The target was acyl-ACP:UDP-N-acetylglucosamine O-acyltransferase from Enterobacteriaceae, possibly just one domain of it.

Target sequence: MTKVGSDNLLMINAHVAHDCTVGNRCILANNATLAGHVSVDDFAIIGGMTAVHQFCIIGAHVMVGGCSGVAQDVPPVCDCAG

Starting binder sequence: SSIKEESRLDREMLKKYKTNEERWKVMEEIIRKKAKRILKRAKKIKSKRALRMYDMLLDFLKRQKKQGKDVDEVLDMADLIMAEMEREAS

Every structure and every verdict on binding below came from computation, with nothing measured in the laboratory.

The first candidate carried E73R, in helix 4 of the binder, where Glu73 had rested against the target's Met63. It was a much poorer predicted binder than the starting design, and it could not be placed on the target with confidence. The edit reversed a charge and lengthened the side chain, and a long cation may have been hard to accommodate beside the nonpolar methionine.

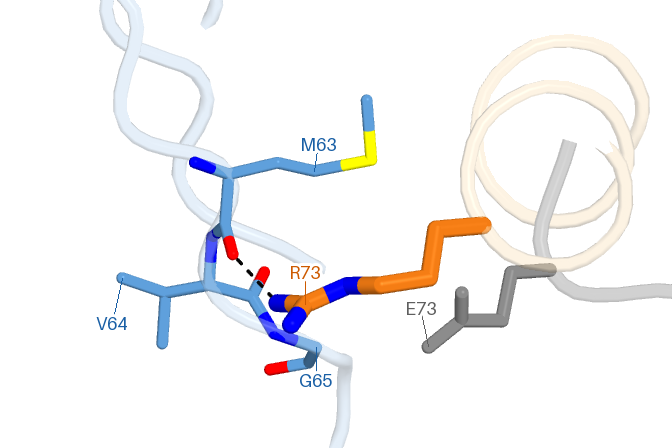
E73R is shown near the target's Met63, Val64 and Gly65, with the old side chain in gray, the new one in orange and target residues in blue. Dashes in these pictures mark polar contacts in a single prediction; some don't hold up in repeat predictions, and the text doesn't count them.

The edit K66G fell in helix 3, at a lysine that only grazed the target's Asp79 and Ala81. The result was a poorer predicted binder, with no dependable model of the complex. Glycine makes a helix more flexible, so the cost may have come from loosening helix 3, along with removing a positive charge near the target's aspartate.

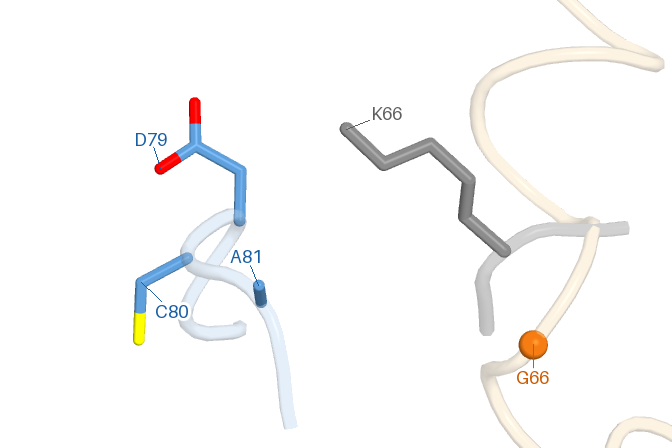
K66G is shown with the target's Asp79, Cys80 and Ala81.

D59W, F60S and L80W were tried together. In helix 3, Asp59 had formed a salt bridge with the target's Arg25, and Phe60 had lain against its Ile45 and Met63. In helix 4, Leu80 had brushed the target's Met11, Ala29 and Asn30. This candidate was a far poorer predicted binder, and its position on the target was uncertain. The lost charge pair, the lost hydrophobic ring and the bulk of the tryptophans were all plausible causes that could not be separated.

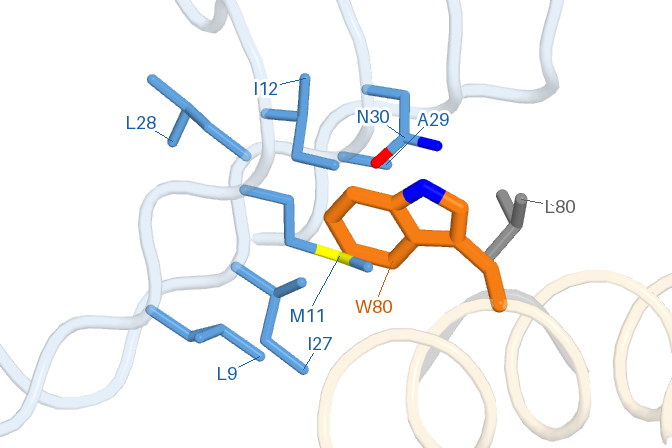
L80W, laid onto the earlier design's pose, is shown among target residues including Met11, Ala29 and Asn30.

Next came L80I alone, at the same leucine that lightly touched the target's Met11, Ala29 and Asn30. A poorer predicted binder emerged, again without a reliable pose. Isoleucine has the same size as leucine but branches closer to the backbone, which may have fitted this spot badly. The leucine's faint contacts did little to explain the loss.

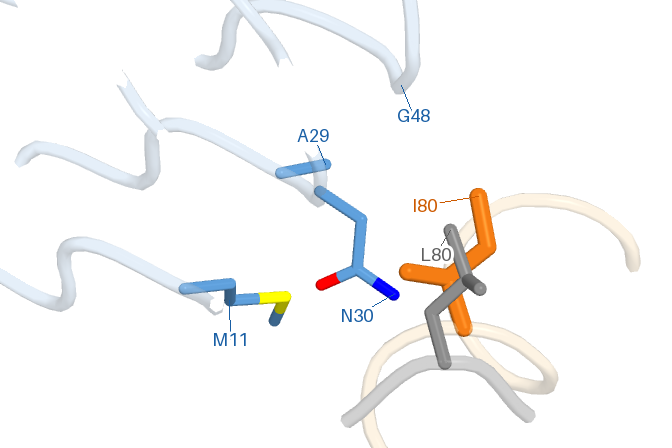
L80I is shown with the target's Met11, Ala29, Asn30 and Gly48.

One residue further along helix 4, I81A shortened an isoleucine that had pressed against the target's Met11. The candidate was a much poorer predicted binder and had no convincing placement. Alanine's methyl group probably could not reach the methionine, leaving a gap where nonpolar surfaces had met.

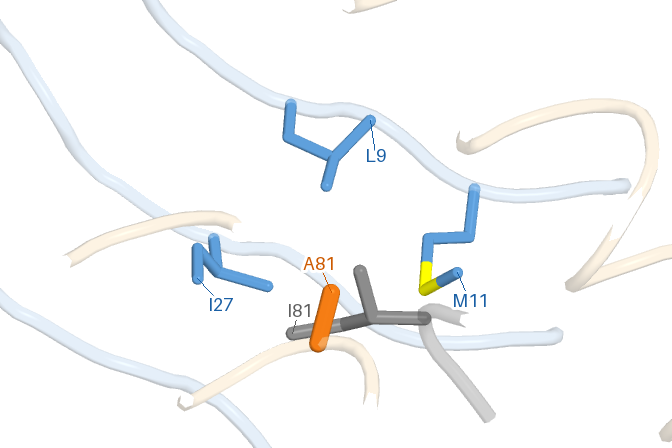
I81A is shown with the target's Leu9, Met11 and Ile27.

Another candidate combined M56S, Q67E and K69P. Met56, in helix 3, had covered the target's Asn8 and Leu9. Gln67, in the same helix, had hydrogen-bonded to the backbone of the target's His61 and touched its Val77, while Lys69, in the following loop, had leaned on the target's Met63. Together the edits made a far poorer predicted binder whose pose remained unresolved. Serine offered little nonpolar surface, glutamate could not donate a hydrogen bond as glutamine can, and proline restricted the loop. Any of these could have contributed.

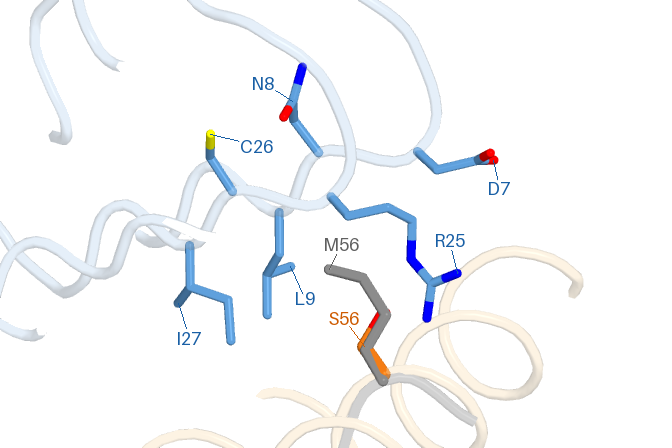
M56S, laid onto the earlier design's pose, is shown near target residues including Asn8, Leu9, Arg25 and Ile27.

F60K changed the helix 3 phenylalanine that sat against the target's Ile45 and Met63. This too was a much poorer predicted binder, with no trustworthy arrangement of the two chains. Burying a charge against nonpolar side chains means stripping away its water with nothing in return, which was the likely penalty.

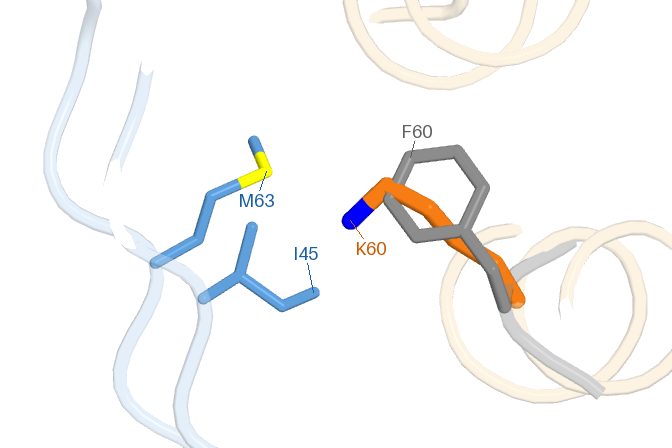
F60K, laid onto the earlier design's pose, is shown with the target's Ile45 and Met63.

With M77V, the edit fell on a helix 4 methionine that contacted the target's Ala29 and Ile45. The candidate was a better predicted binder than the starting design and became the best design so far, so later candidates were built on it. The new valine kept the contact with Ile45 and gave up the one with Ala29. A compact, less flexible hydrophobic side chain may have let the helix settle more comfortably, although the contacts alone did not account for the gain.

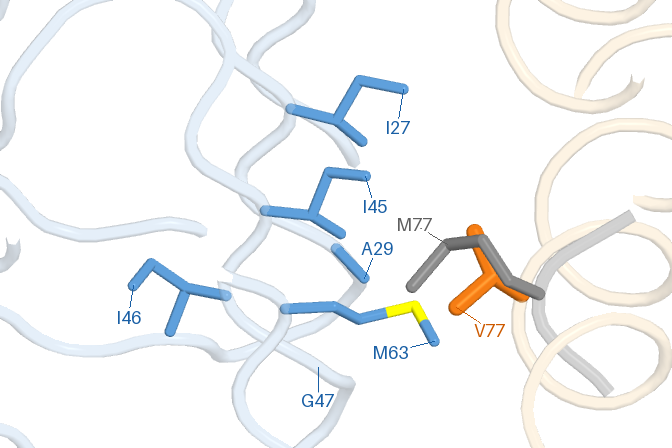
M77V is shown among target residues including Ala29, Ile45 and Met63.

L80D then replaced the leucine that skimmed the target's Met11, Ala29, Asn30 and, in this design, Gly48. The candidate was about as good a predicted binder as the best design so far, and the edit was not kept. Asp80 contacted Met11 and Asn30 and formed a hydrogen bond with the latter. That bond may have just repaid the cost of partly shielding a charge from water. Since isoleucine had done harm here, shape seemed to matter more than hydrophobicity.

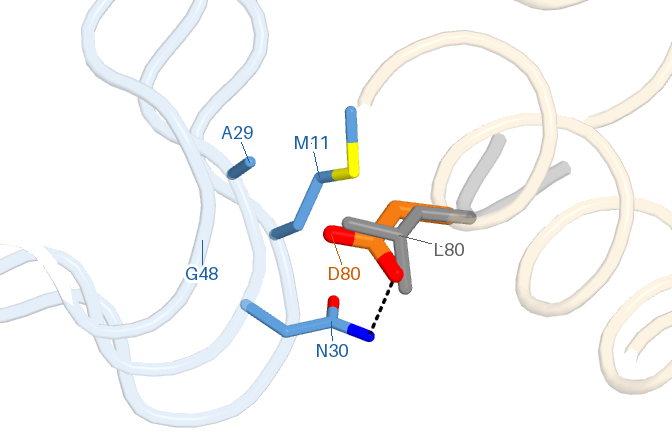
L80D is shown with the target's Met11, Ala29, Asn30 and Gly48.

R52K exchanged one cation for another in helix 3. Arg52 had hydrogen-bonded to the backbone of the target's Asn8 in the starting design, but in the best design so far it only grazed Asn8 and Asp7. The exchange gave a better predicted binder and was carried forward with M77V. Lys52 lay against Asp7 and bonded to the Asn8 backbone, and the binder's Gln67 regained its hydrogen bond to the backbone of the target's His61. Lysine's smaller charged tip probably fitted this loop more readily than arginine's broad one.

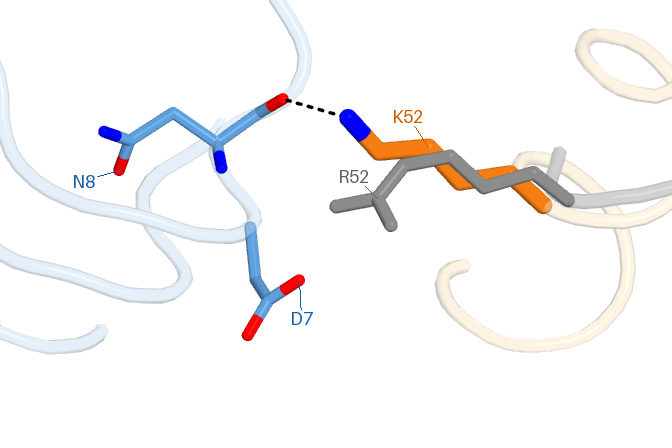
R52K is shown with the target's Asp7 and Asn8.

M56F, Q67R and L80D came as a group. Met56 by now spanned the target's Asn8, Leu9, Arg25 and Ile27, Gln67 engaged its His61 backbone and Val77, and Leu80 retained its light contacts around Met11 and Asn30. Against the best design so far, this was a far poorer predicted binder. Phe56 touched Asp7 instead of Arg25, Arg67 kept only the Val77 contact, and Asp80 met Met11 and Asn30 without a hydrogen bond. Lys52 also lost its bond to the target's Asn8. L80D had been neutral earlier, so suspicion fell on the other edits or on the combination.

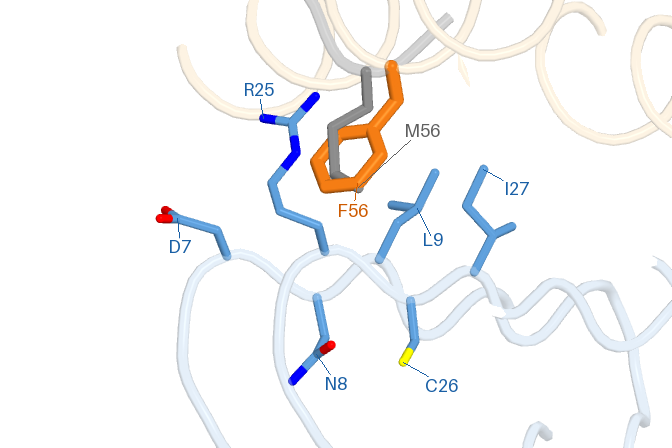
M56F is shown with target residues including Asp7, Asn8, Leu9 and Ile27.

A further candidate joined F60W, K66Y and V77M. The binder's Phe60 had contacted the target's Ile27, Ile45 and Met63, its Lys66 had brushed Asp79 and Ala81, and its Val77 had rested on Ile45. The outcome was a much poorer predicted binder that could not be positioned reliably. V77M undid an earlier gain, and the larger aromatic side chains may have added crowding, but no edit could be blamed individually.

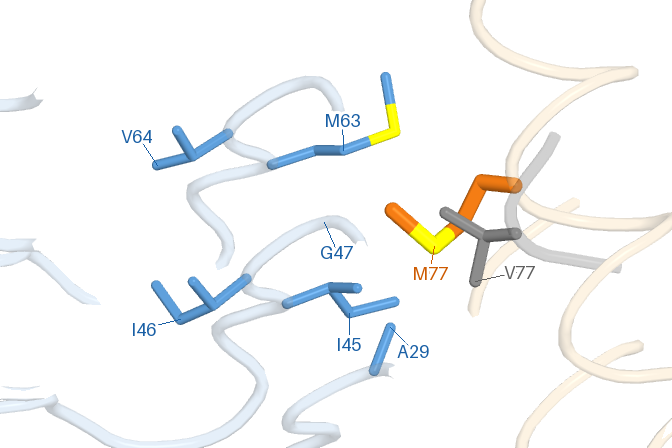
V77M is shown among target residues including Ala29, Ile45 and Met63.

M56F was then tried by itself, at the methionine lying across the target's Asn8, Leu9, Arg25 and Ile27. It produced a far poorer predicted binder. Phe56 touched the same residues, and the binder's Lys66 even gained a salt bridge with the target's Asp79. However, Lys52 lost its hold on Asp7 and Asn8, and Gln67 lost its hydrogen bond to His61. The rigid ring probably shifted helix 3 where methionine had bent to fit, and it could have explained the earlier combination containing M56F as well.

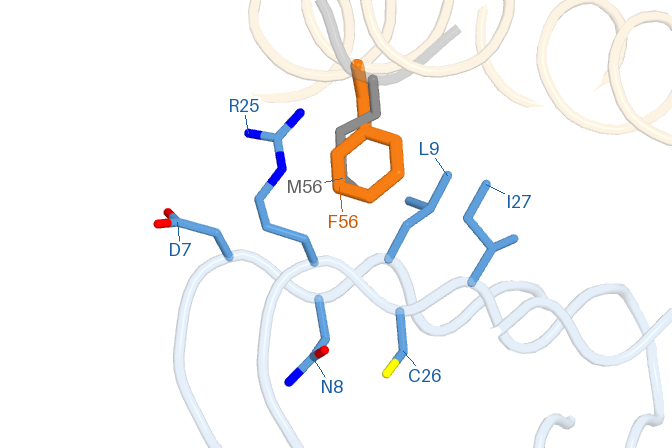
M56F is shown beside target residues including Asn8, Leu9, Arg25 and Ile27.

K52N, K69V and L80N were introduced together. Lys52 had engaged the target's Asp7 and Asn8 backbone, Lys69 had lain along its Met63, and Leu80 had lightly touched the patch around Met11 and Asn30. The candidate proved a much poorer predicted binder. Asn52 made no lasting contact, Val69 scarcely reached Met63, and Asn80 rested on Met11. The binder's Val77 picked up a contact with Met63, but its Arg49 lost a hydrogen bond to the backbone of the target's Leu10. The shorter replacements for the lysines probably lacked reach, though their separate effects were unknown.

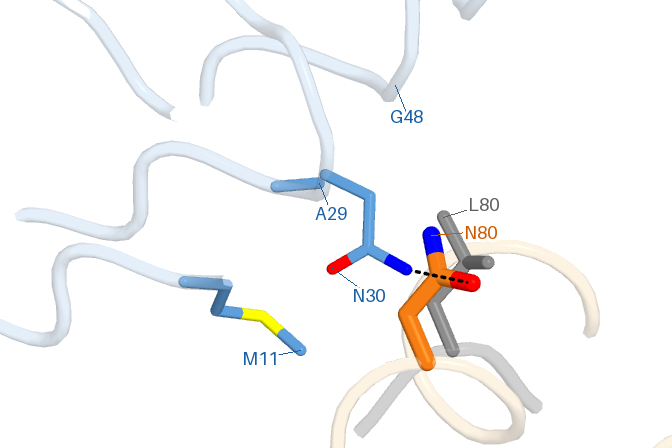
L80N is shown with the target's Met11, Ala29, Asn30 and Gly48.

S2R altered a helix 1 serine that had no consistent contact with the target. The candidate was neither a clearly better nor a clearly poorer predicted binder, and the edit was not retained. Arg2 also stayed clear of the target, which presumably left its charge little to act on.

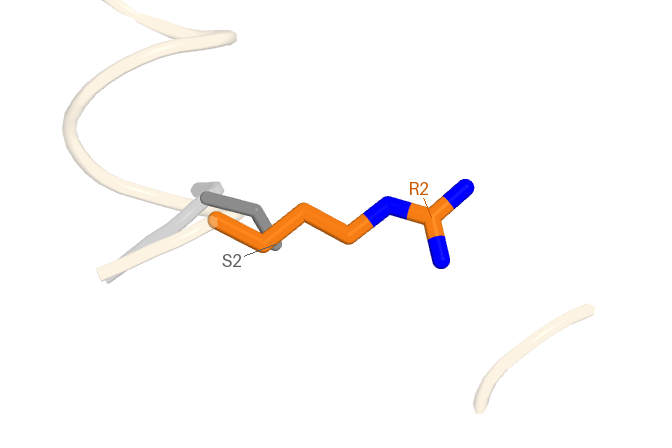
S2R is shown with no target residue close enough to be drawn.

F60M, Q67R and E73D made up the next candidate. Phe60 had sat on the target's Ile27, Ile45 and Met63, Gln67 had bonded to its His61 backbone and touched its Val77, and Glu73 by now only grazed Met63. The combination was a better predicted binder than the best design so far, and all three edits were kept.

Met60 stayed on Ile27 and Ile45 but left Met63. Arg67 kept the glutamine's contacts, lay against His61 and added a further hydrogen bond to it, while Asp73 brushed Met63 and Gly65. Elsewhere, the binder's Lys69 bonded to the Met63 backbone, its Val74 met Met63 and its Lys66 settled against Ala81, although its Glu84 lost a hydrogen bond to the Ile12 backbone. A flexible methionine and a shorter acid may have let the binder sit closer around the target's Met63. No edit could be credited alone, and Q67R had also appeared in a losing combination.

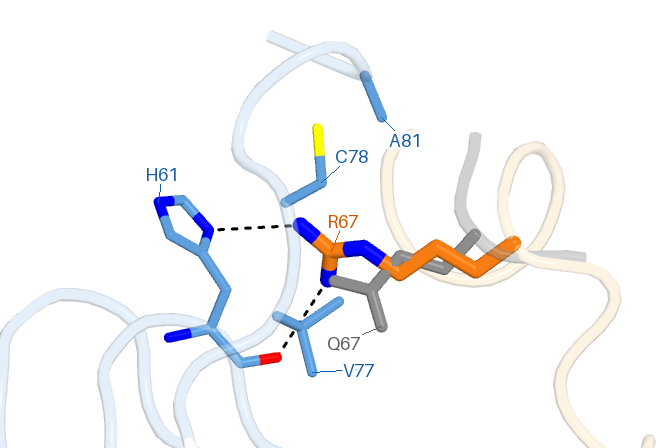
Q67R is shown with the target's His61, Val77, Cys78 and Ala81.

That candidate was the best overall. With R52K, F60M, Q67R, E73D and M77V, it was a far better predicted binder than the starting design, and its interface was modelled with confidence.

Final binder sequence: SSIKEESRLDREMLKKYKTNEERWKVMEEIIRKKAKRILKRAKKIKSKRALKMYDMLLDMLKRQKKRGKDVDDVLDVADLIMAEMEREAS

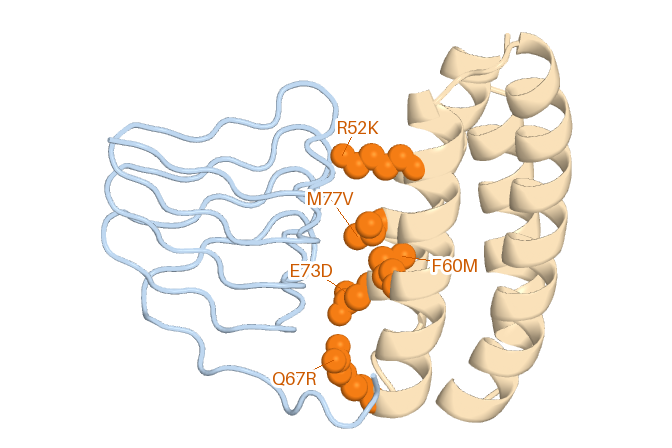
The whole final complex is shown with the target in pale blue, the binder in pale orange and the side chains that differ from the start as orange spheres.

For this target, the predictions favored helices 3 and 4 laying nonpolar side chains of well-matched shape over the target's Leu9, Met11, Ile27, Ile45 and Met63. On the binder, that meant flexible methionines at 53 and 56, methionine or phenylalanine at 60, compact valines at 74 and 77, and isoleucine at 81. Position 80 accepted leucine or aspartate.

Around that core, the predictions favored long, positively charged side chains that reached the target's backbone: Arg49 to Leu10, Lys52 to Asn8, Lys69 to Met63 and, in combination with Met60 and Asp73, Arg67 to His61. The binder's Asp55 and Asp59 paired with the target's Arg25, and its Arg63 with the target's Asp79, although these salt bridges were never tested in isolation. The clearest things to avoid, according to the predictions, were phenylalanine at 56, lysine at 60, glycine at 66, arginine at 73, isoleucine at 80 and alanine at 81.